# Fitting a nanobody to a hydrogenase maturation protease

An arginine projects from a helix of the target, a hydrogenase maturation protease from a Gemmatimonadota bacterium, beside a leucine-rich patch bordered by glutamates. A nanobody is modelled against this site. Every structure and binding outcome described here comes from computation rather than measurement.

Target sequence: MPPTDRDVLVLGVGNADHGDEGIGCGVVRRLAVQEIPGVVTRCQGRDETNLVELWEGYEVVYLIDAMRAGSAPGTILRFDGHTALIPEGFGMESAHTFHLRRAIELSRALGSLPDQLTLFGVEVAQRAAGGGLSHPVESAADRLAQRIAAEIKRHQAQATPAED

Starting nanobody: EVQLVESGGGVVQPGGSLRLSCAASGSVDSRAIMAWYRQAPGKQRELVALIHGTTRTASADSVKGRFTISRVNAKDTVYLQMNSLRPEDTALYYCYMYQYVSGRALEYWGQGTLVTVSS

Residues are numbered sequentially along each chain, not by an antibody scheme. Each step alters the incumbent, the best design so far.

## Step 1

Q: In CDR3, binder Tyr98 rests against target Val52, Arg102 and Leu106. What follows from changing tyrosine 98 to phenylalanine?

A: The ranking is essentially unchanged, so tyrosine stays. Phe98 keeps target Arg102 and Leu106 but loses Val52, while binder Ala105 gains contact with target His99. The hydroxyl appears dispensable.

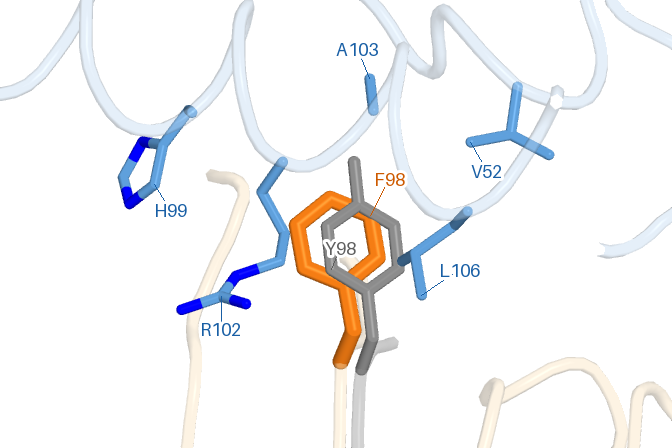
Tyrosine 98 to phenylalanine, with the old side chain gray, the new one orange, and target residues including Val52, Arg102 and Leu106 blue. Each close-up shows one of several predicted models, with close polar atoms joined by dashes; some don't hold up in repeat predictions, and the text doesn't count them.

## Step 2

Q: Binder Arg31, in CDR1, forms a salt bridge with target Glu53. How does arginine 31 to histidine fare?

A: It ranks about level with the incumbent, which is retained. The shorter, mostly neutral histidine only grazes target Glu53, suggesting that this salt bridge adds little.

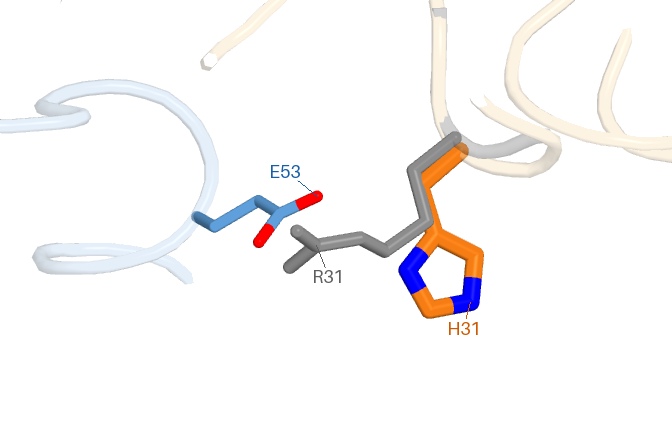
Arginine 31 to histidine, beside target Glu53.

## Step 3

Q: Binder Ile33, in CDR1, touches target Leu106. Binder Arg56, in CDR2, pairs with target Glu56, lies against Leu110 and hydrogen-bonds to Ser112. What happens with isoleucine 33 to valine plus arginine 56 to valine?

A: The variant ranks far lower and cannot be placed reliably on the target. Shortening both side chains and removing a charge may strip away too much contact, but neither substitution can be blamed alone.

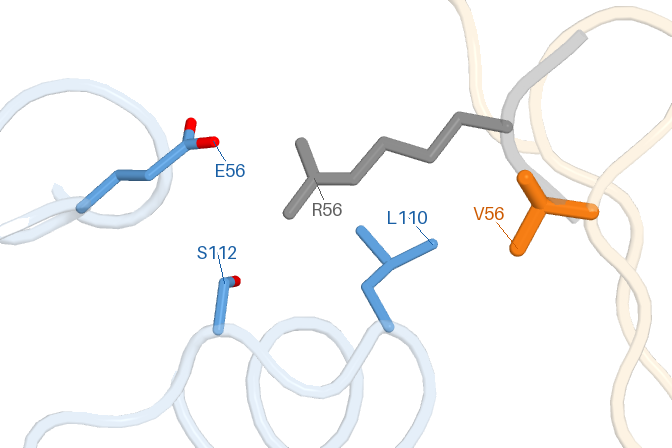
Arginine 56 to valine, with target Glu56, Leu110 and Ser112.

## Step 4

Q: Binder Ile33 and CDR3 residue Tyr96 both cover target Leu106, and the tyrosine also meets target Arg102. What comes of isoleucine 33 to leucine with tyrosine 96 to asparagine?

A: A much weaker binder is expected, and no dependable complex emerges. Trading a broad ring for a small amide plausibly uncovers target Leu106, though leucine's different branching could also matter.

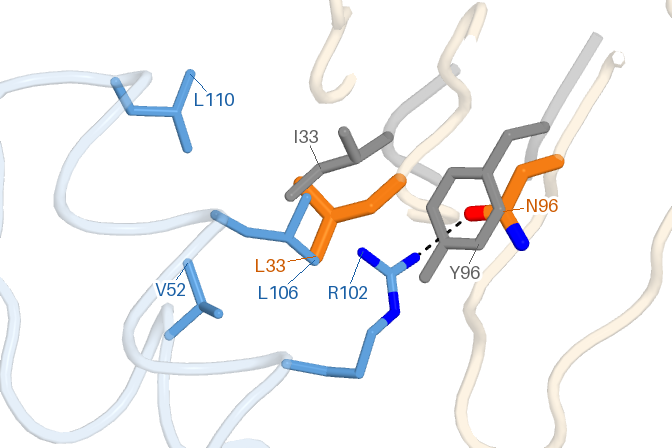
Isoleucine 33 to leucine and tyrosine 96 to asparagine, near target Val52, Arg102, Leu106 and Leu110.

## Step 5

Q: Binder Leu50, in CDR2, sits against target Ala109 and Leu110. What is the effect of leucine 50 to glutamine?

A: It underperforms severely in silico, leaving the binding geometry uncertain. These nonpolar target side chains offer an amide no hydrogen bonds, so burying glutamine there is probably costly.

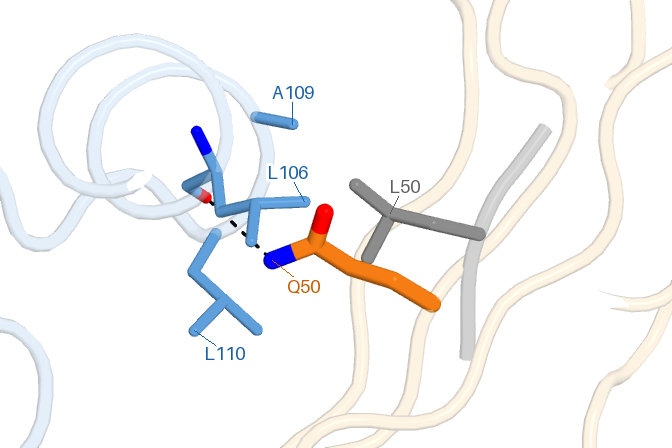
Leucine 50 to glutamine, facing target Leu106, Ala109 and Leu110.

## Step 6

Q: Binder Leu50 contacts target Ala109 and Leu110, while binder Arg56 reaches target Glu56, Leu110 and Ser112. How does leucine 50 to phenylalanine with arginine 56 to leucine compare?

A: The pair is far inferior by the score, with no trustworthy placement, so the starting design remains the incumbent. The ring may crowd the helix, the lost charge may matter, or both.

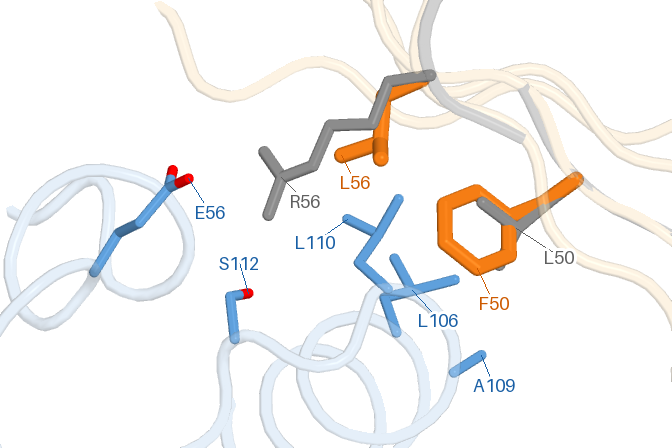
Leucine 50 to phenylalanine and arginine 56 to leucine, overlaid on the earlier design's pose near target Glu56, Ala109 and Leu110.

## Step 7

Q: Binder His52, in CDR2, leans on target Leu110. What does histidine 52 to arginine do?

A: The variant is predicted to bind more tightly and becomes the incumbent. Binder Arg52 forms salt bridges with target Glu53 and Glu56, and binder Tyr100 gains a hydrogen bond to the backbone of target Asn50. Arginine's reach and positive charge likely suit this acidic edge of the site.

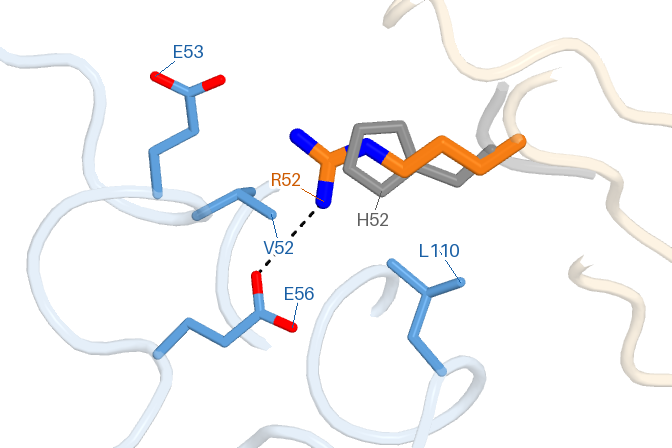
Histidine 52 to arginine, among target Val52, Glu53, Glu56 and Leu110.

## Step 8

Q: Binder Arg56 still pairs with target Glu56 and lies along Leu110. Where does arginine 56 to asparagine rank?

A: It roughly ties, and the incumbent keeps its arginine. Asparagine loses the salt bridge and merely brushes target Leu110. With binder Arg52 also engaging target Glu56, the charge at binder position 56 may be redundant.

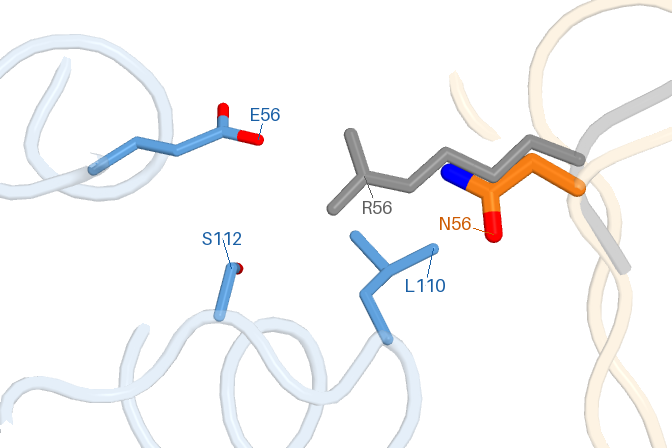
Arginine 56 to asparagine, with target Glu56, Leu110 and Ser112.

## Step 9

Q: Binder Ile33 makes a nonpolar contact with target Leu106. What results from isoleucine 33 to glutamine?

A: Much weaker binding is predicted, and the model settles on no convincing arrangement. This lone substitution shows that position 33 is sensitive in itself, probably because a polar amide is a poor partner for leucine.

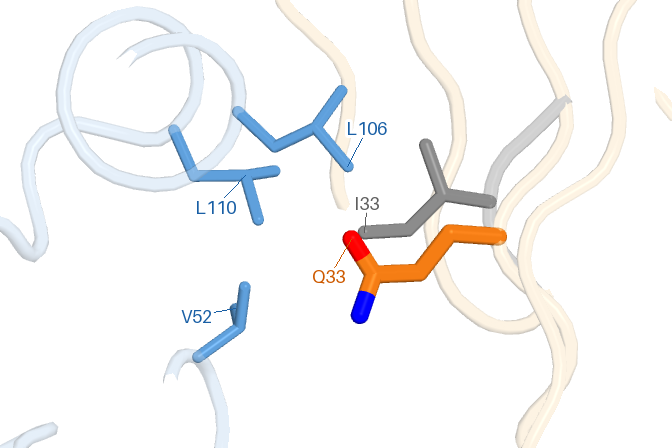
Isoleucine 33 to glutamine, near target Val52, Leu106 and Leu110.

## Step 10

Q: In CDR2, binder Leu50 covers target Ala109 and Leu110, while binder Ala58 scarcely reaches target Ala109. What about leucine 50 to tyrosine with alanine 58 to isoleucine?

A: This variant ranks lower and docks differently. Binder Tyr50 meets target Val52, Leu106 and Leu110 and hydrogen-bonds to Glu53, while binder Ile58 touches target Glu56 and Leu110. The added bulk may force a less favorable orientation despite these new contacts.

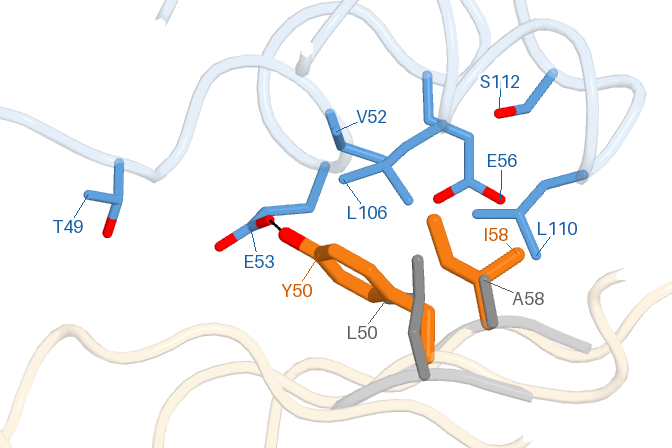
Leucine 50 to tyrosine and alanine 58 to isoleucine, with the old binder superimposed on the new pose near target Glu53, Glu56, Leu106 and Leu110.

## Step 11

Q: In CDR3, binder Tyr96 lies against target Arg102 and Leu106, and binder Glu107 forms a salt bridge with that arginine. How does the design respond to tyrosine 96 to asparagine plus glutamate 107 to leucine?

A: It greatly underperforms in silico and yields no reliable complex. Target Arg102 presumably loses both a ring to rest on and a countercharge, although their separate contributions are unresolved.

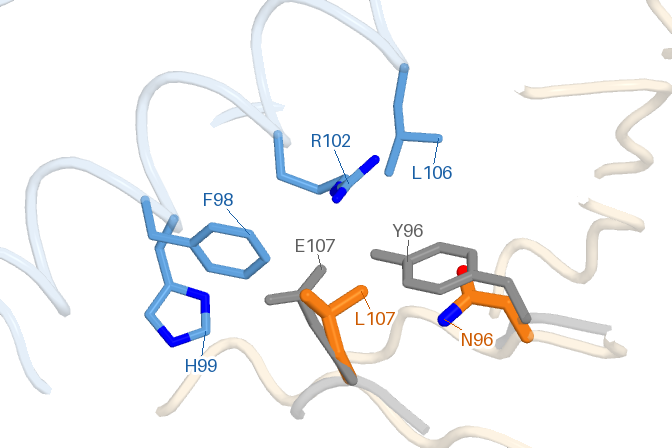
Tyrosine 96 to asparagine and glutamate 107 to leucine, around target His99, Arg102 and Leu106.

## Step 12

Q: Binder Arg52 bridges target Glu53 and Glu56. What is predicted for arginine 52 to asparagine?

A: The variant is expected to be a far weaker binder. Asparagine only skims target Asn50, Val52, Glu53 and Leu110, and the nanobody shifts. Binder Tyr98 gains target His99, but framework Tyr37 loses target Glu105, and binder Tyr100 loses its hydrogen bond to the target Thr49 backbone. The arginine therefore seems to help hold the whole interface in register.

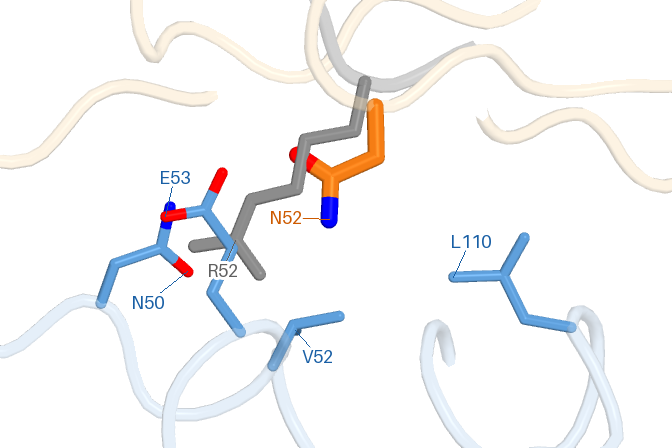
Arginine 52 to asparagine, with the old binder superimposed on the new pose beside target Asn50, Val52, Glu53 and Leu110.

## Step 13

Q: In CDR3, binder Tyr100 rests on target Thr49 and Asn50 and hydrogen-bonds to the backbone from Thr49 to Leu51. Binder Gly103 hardly contacts target Asp47, Glu48 and Thr49. What follows tyrosine 100 to phenylalanine with glycine 103 to asparagine?

A: The pair ranks higher, and both substitutions are carried forward. Phe100 keeps contact with target Asn50 without the hydrogen bonds, and binder Asn103 settles against target Glu48. CDR3 may fit this target loop better, but neither substitution can be credited alone.

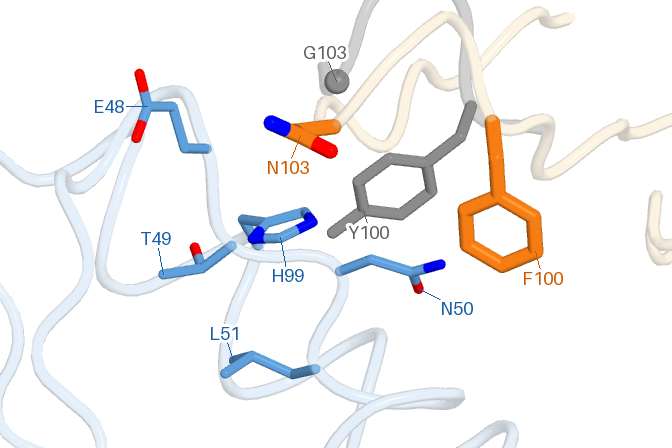
Tyrosine 100 to phenylalanine and glycine 103 to asparagine, along target Glu48, Thr49, Asn50 and Leu51.

## Step 14

Q: Binder Tyr96 presses against target Arg102 and Leu106. How does tyrosine 96 to phenylalanine compare?

A: It is superior by the score and becomes the incumbent. The ring keeps the same partners, so local contacts do not explain the gain. Elsewhere, binder Ala58 meets target Ala109, binder Arg104 forms a salt bridge with target Glu48, and binder Asn103 trades that glutamate for a backbone hydrogen bond with target Asn50. Removing the hydroxyl may let the interface settle.

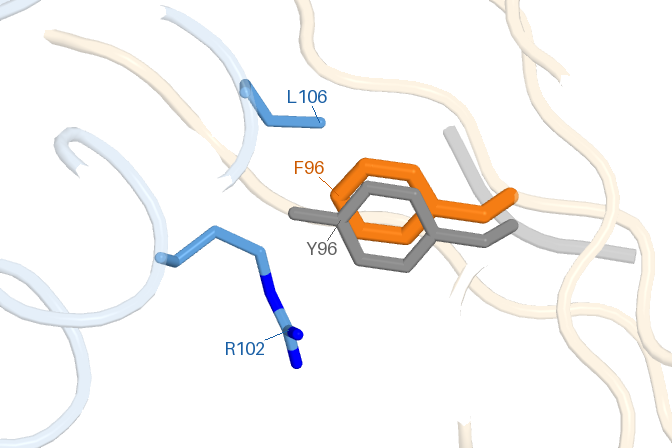
Tyrosine 96 to phenylalanine, against target Arg102 and Leu106.

## Step 15

Q: Binder Asn103 hydrogen-bonds to target Gln44 and the Asn50 backbone. Nearby, binder Ala105 touches target Asn50 and shares a backbone hydrogen bond with Glu48. What comes of asparagine 103 to serine plus alanine 105 to aspartate?

A: The variant is predicted to bind more weakly. Neither new residue holds a lasting contact, binder Arg104 loses its salt bridge to target Glu48, and binder Arg31 no longer nestles against target Glu53. The acidic loop may repel aspartate, though the shorter serine could contribute.

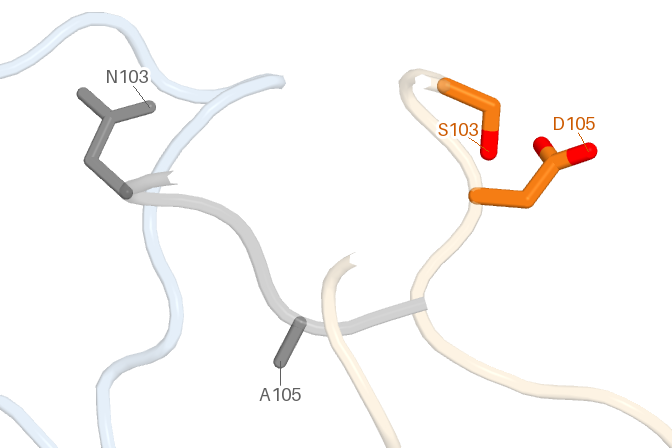
Asparagine 103 to serine and alanine 105 to aspartate, with the old binder superimposed on the new pose and no target residue close enough to draw.

## Step 16

Q: Binder Arg52 pairs with target Glu53 and Glu56, and binder Phe96 covers target Arg102 and Leu106. Where does arginine 52 to leucine with phenylalanine 96 to valine land?

A: It ranks far below the incumbent, without a credible docking arrangement. The charge and the ring disappear together, and either loss could be responsible.

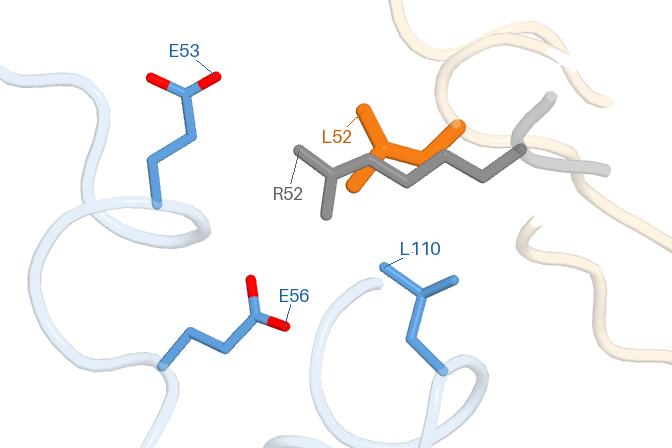
Arginine 52 to leucine, near target Glu53, Glu56 and Leu110.

## Step 17

Q: Binder Ile33 now touches target Leu106 and Leu110, and binder Phe96 meets target Arg102 and Leu106. What is the effect of isoleucine 33 to phenylalanine with phenylalanine 96 to tyrosine?

A: The pair underperforms in silico, so the incumbent stands. Binder Phe33 adds target Val52, and binder Tyr96 adds a hydrogen bond to target Arg102. Binder Arg52 and Asn103 also gain contacts, but binder Leu50 loses target Ala109, and binder Arg104 and Ala105 lose their bonds to target Glu48. Reversing step 14 may account for the decline, leaving the effect of Phe33 uncertain.

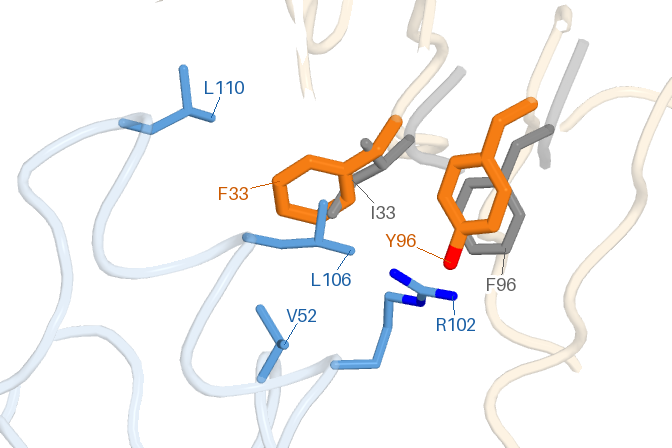
Isoleucine 33 to phenylalanine and phenylalanine 96 to tyrosine, with target Val52, Arg102, Leu106 and Leu110.

## The resulting design

The best design comes from step 14 and ranks far higher than the start, with a confidently predicted interface. It carries histidine 52 to arginine, tyrosine 96 to phenylalanine, tyrosine 100 to phenylalanine and glycine 103 to asparagine.

Final nanobody: EVQLVESGGGVVQPGGSLRLSCAASGSVDSRAIMAWYRQAPGKQRELVALIRGTTRTASADSVKGRFTISRVNAKDTVYLQMNSLRPEDTALYYCFMYQFVSNRALEYWGQGTLVTVSS

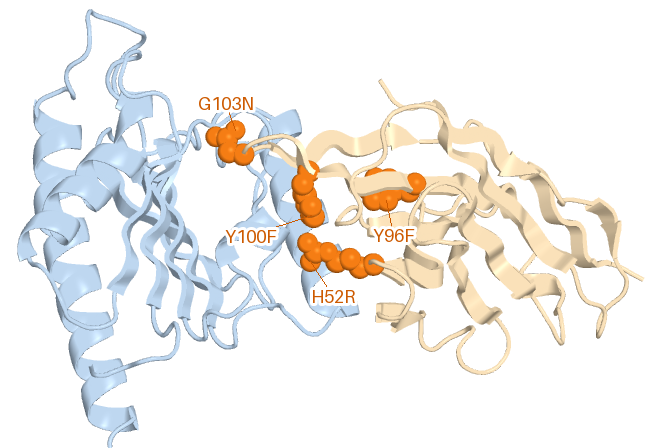
The whole final complex, with the target pale blue, the binder pale orange and side chains that differ from the start as orange spheres.

## What this target wants

The predictions favor a nonpolar center, with binder Ile33 and Leu50 over the patch formed by target Leu106, Ala109 and Leu110. Around target Arg102 they favor aromatic rings: phenylalanine at binder position 96 and either tyrosine or phenylalanine at 98, with binder Tyr37 and Glu107 as polar partners.

At the acidic edge, they favor binder Arg52 reaching target Glu53 and Glu56, whereas binder Arg31 and Arg56 each tolerate the single substitution tried. Binder Phe100 and Asn103 are favored as a pair, in a CDR3 that follows the target loop from Glu48 to Asn50.

The predictions argue against glutamine at binder position 33 or 50 and against asparagine at 52. On the less certain evidence of combined substitutions, they also discourage a bulky ring at 50, a small side chain at 96 and a negative charge at 105.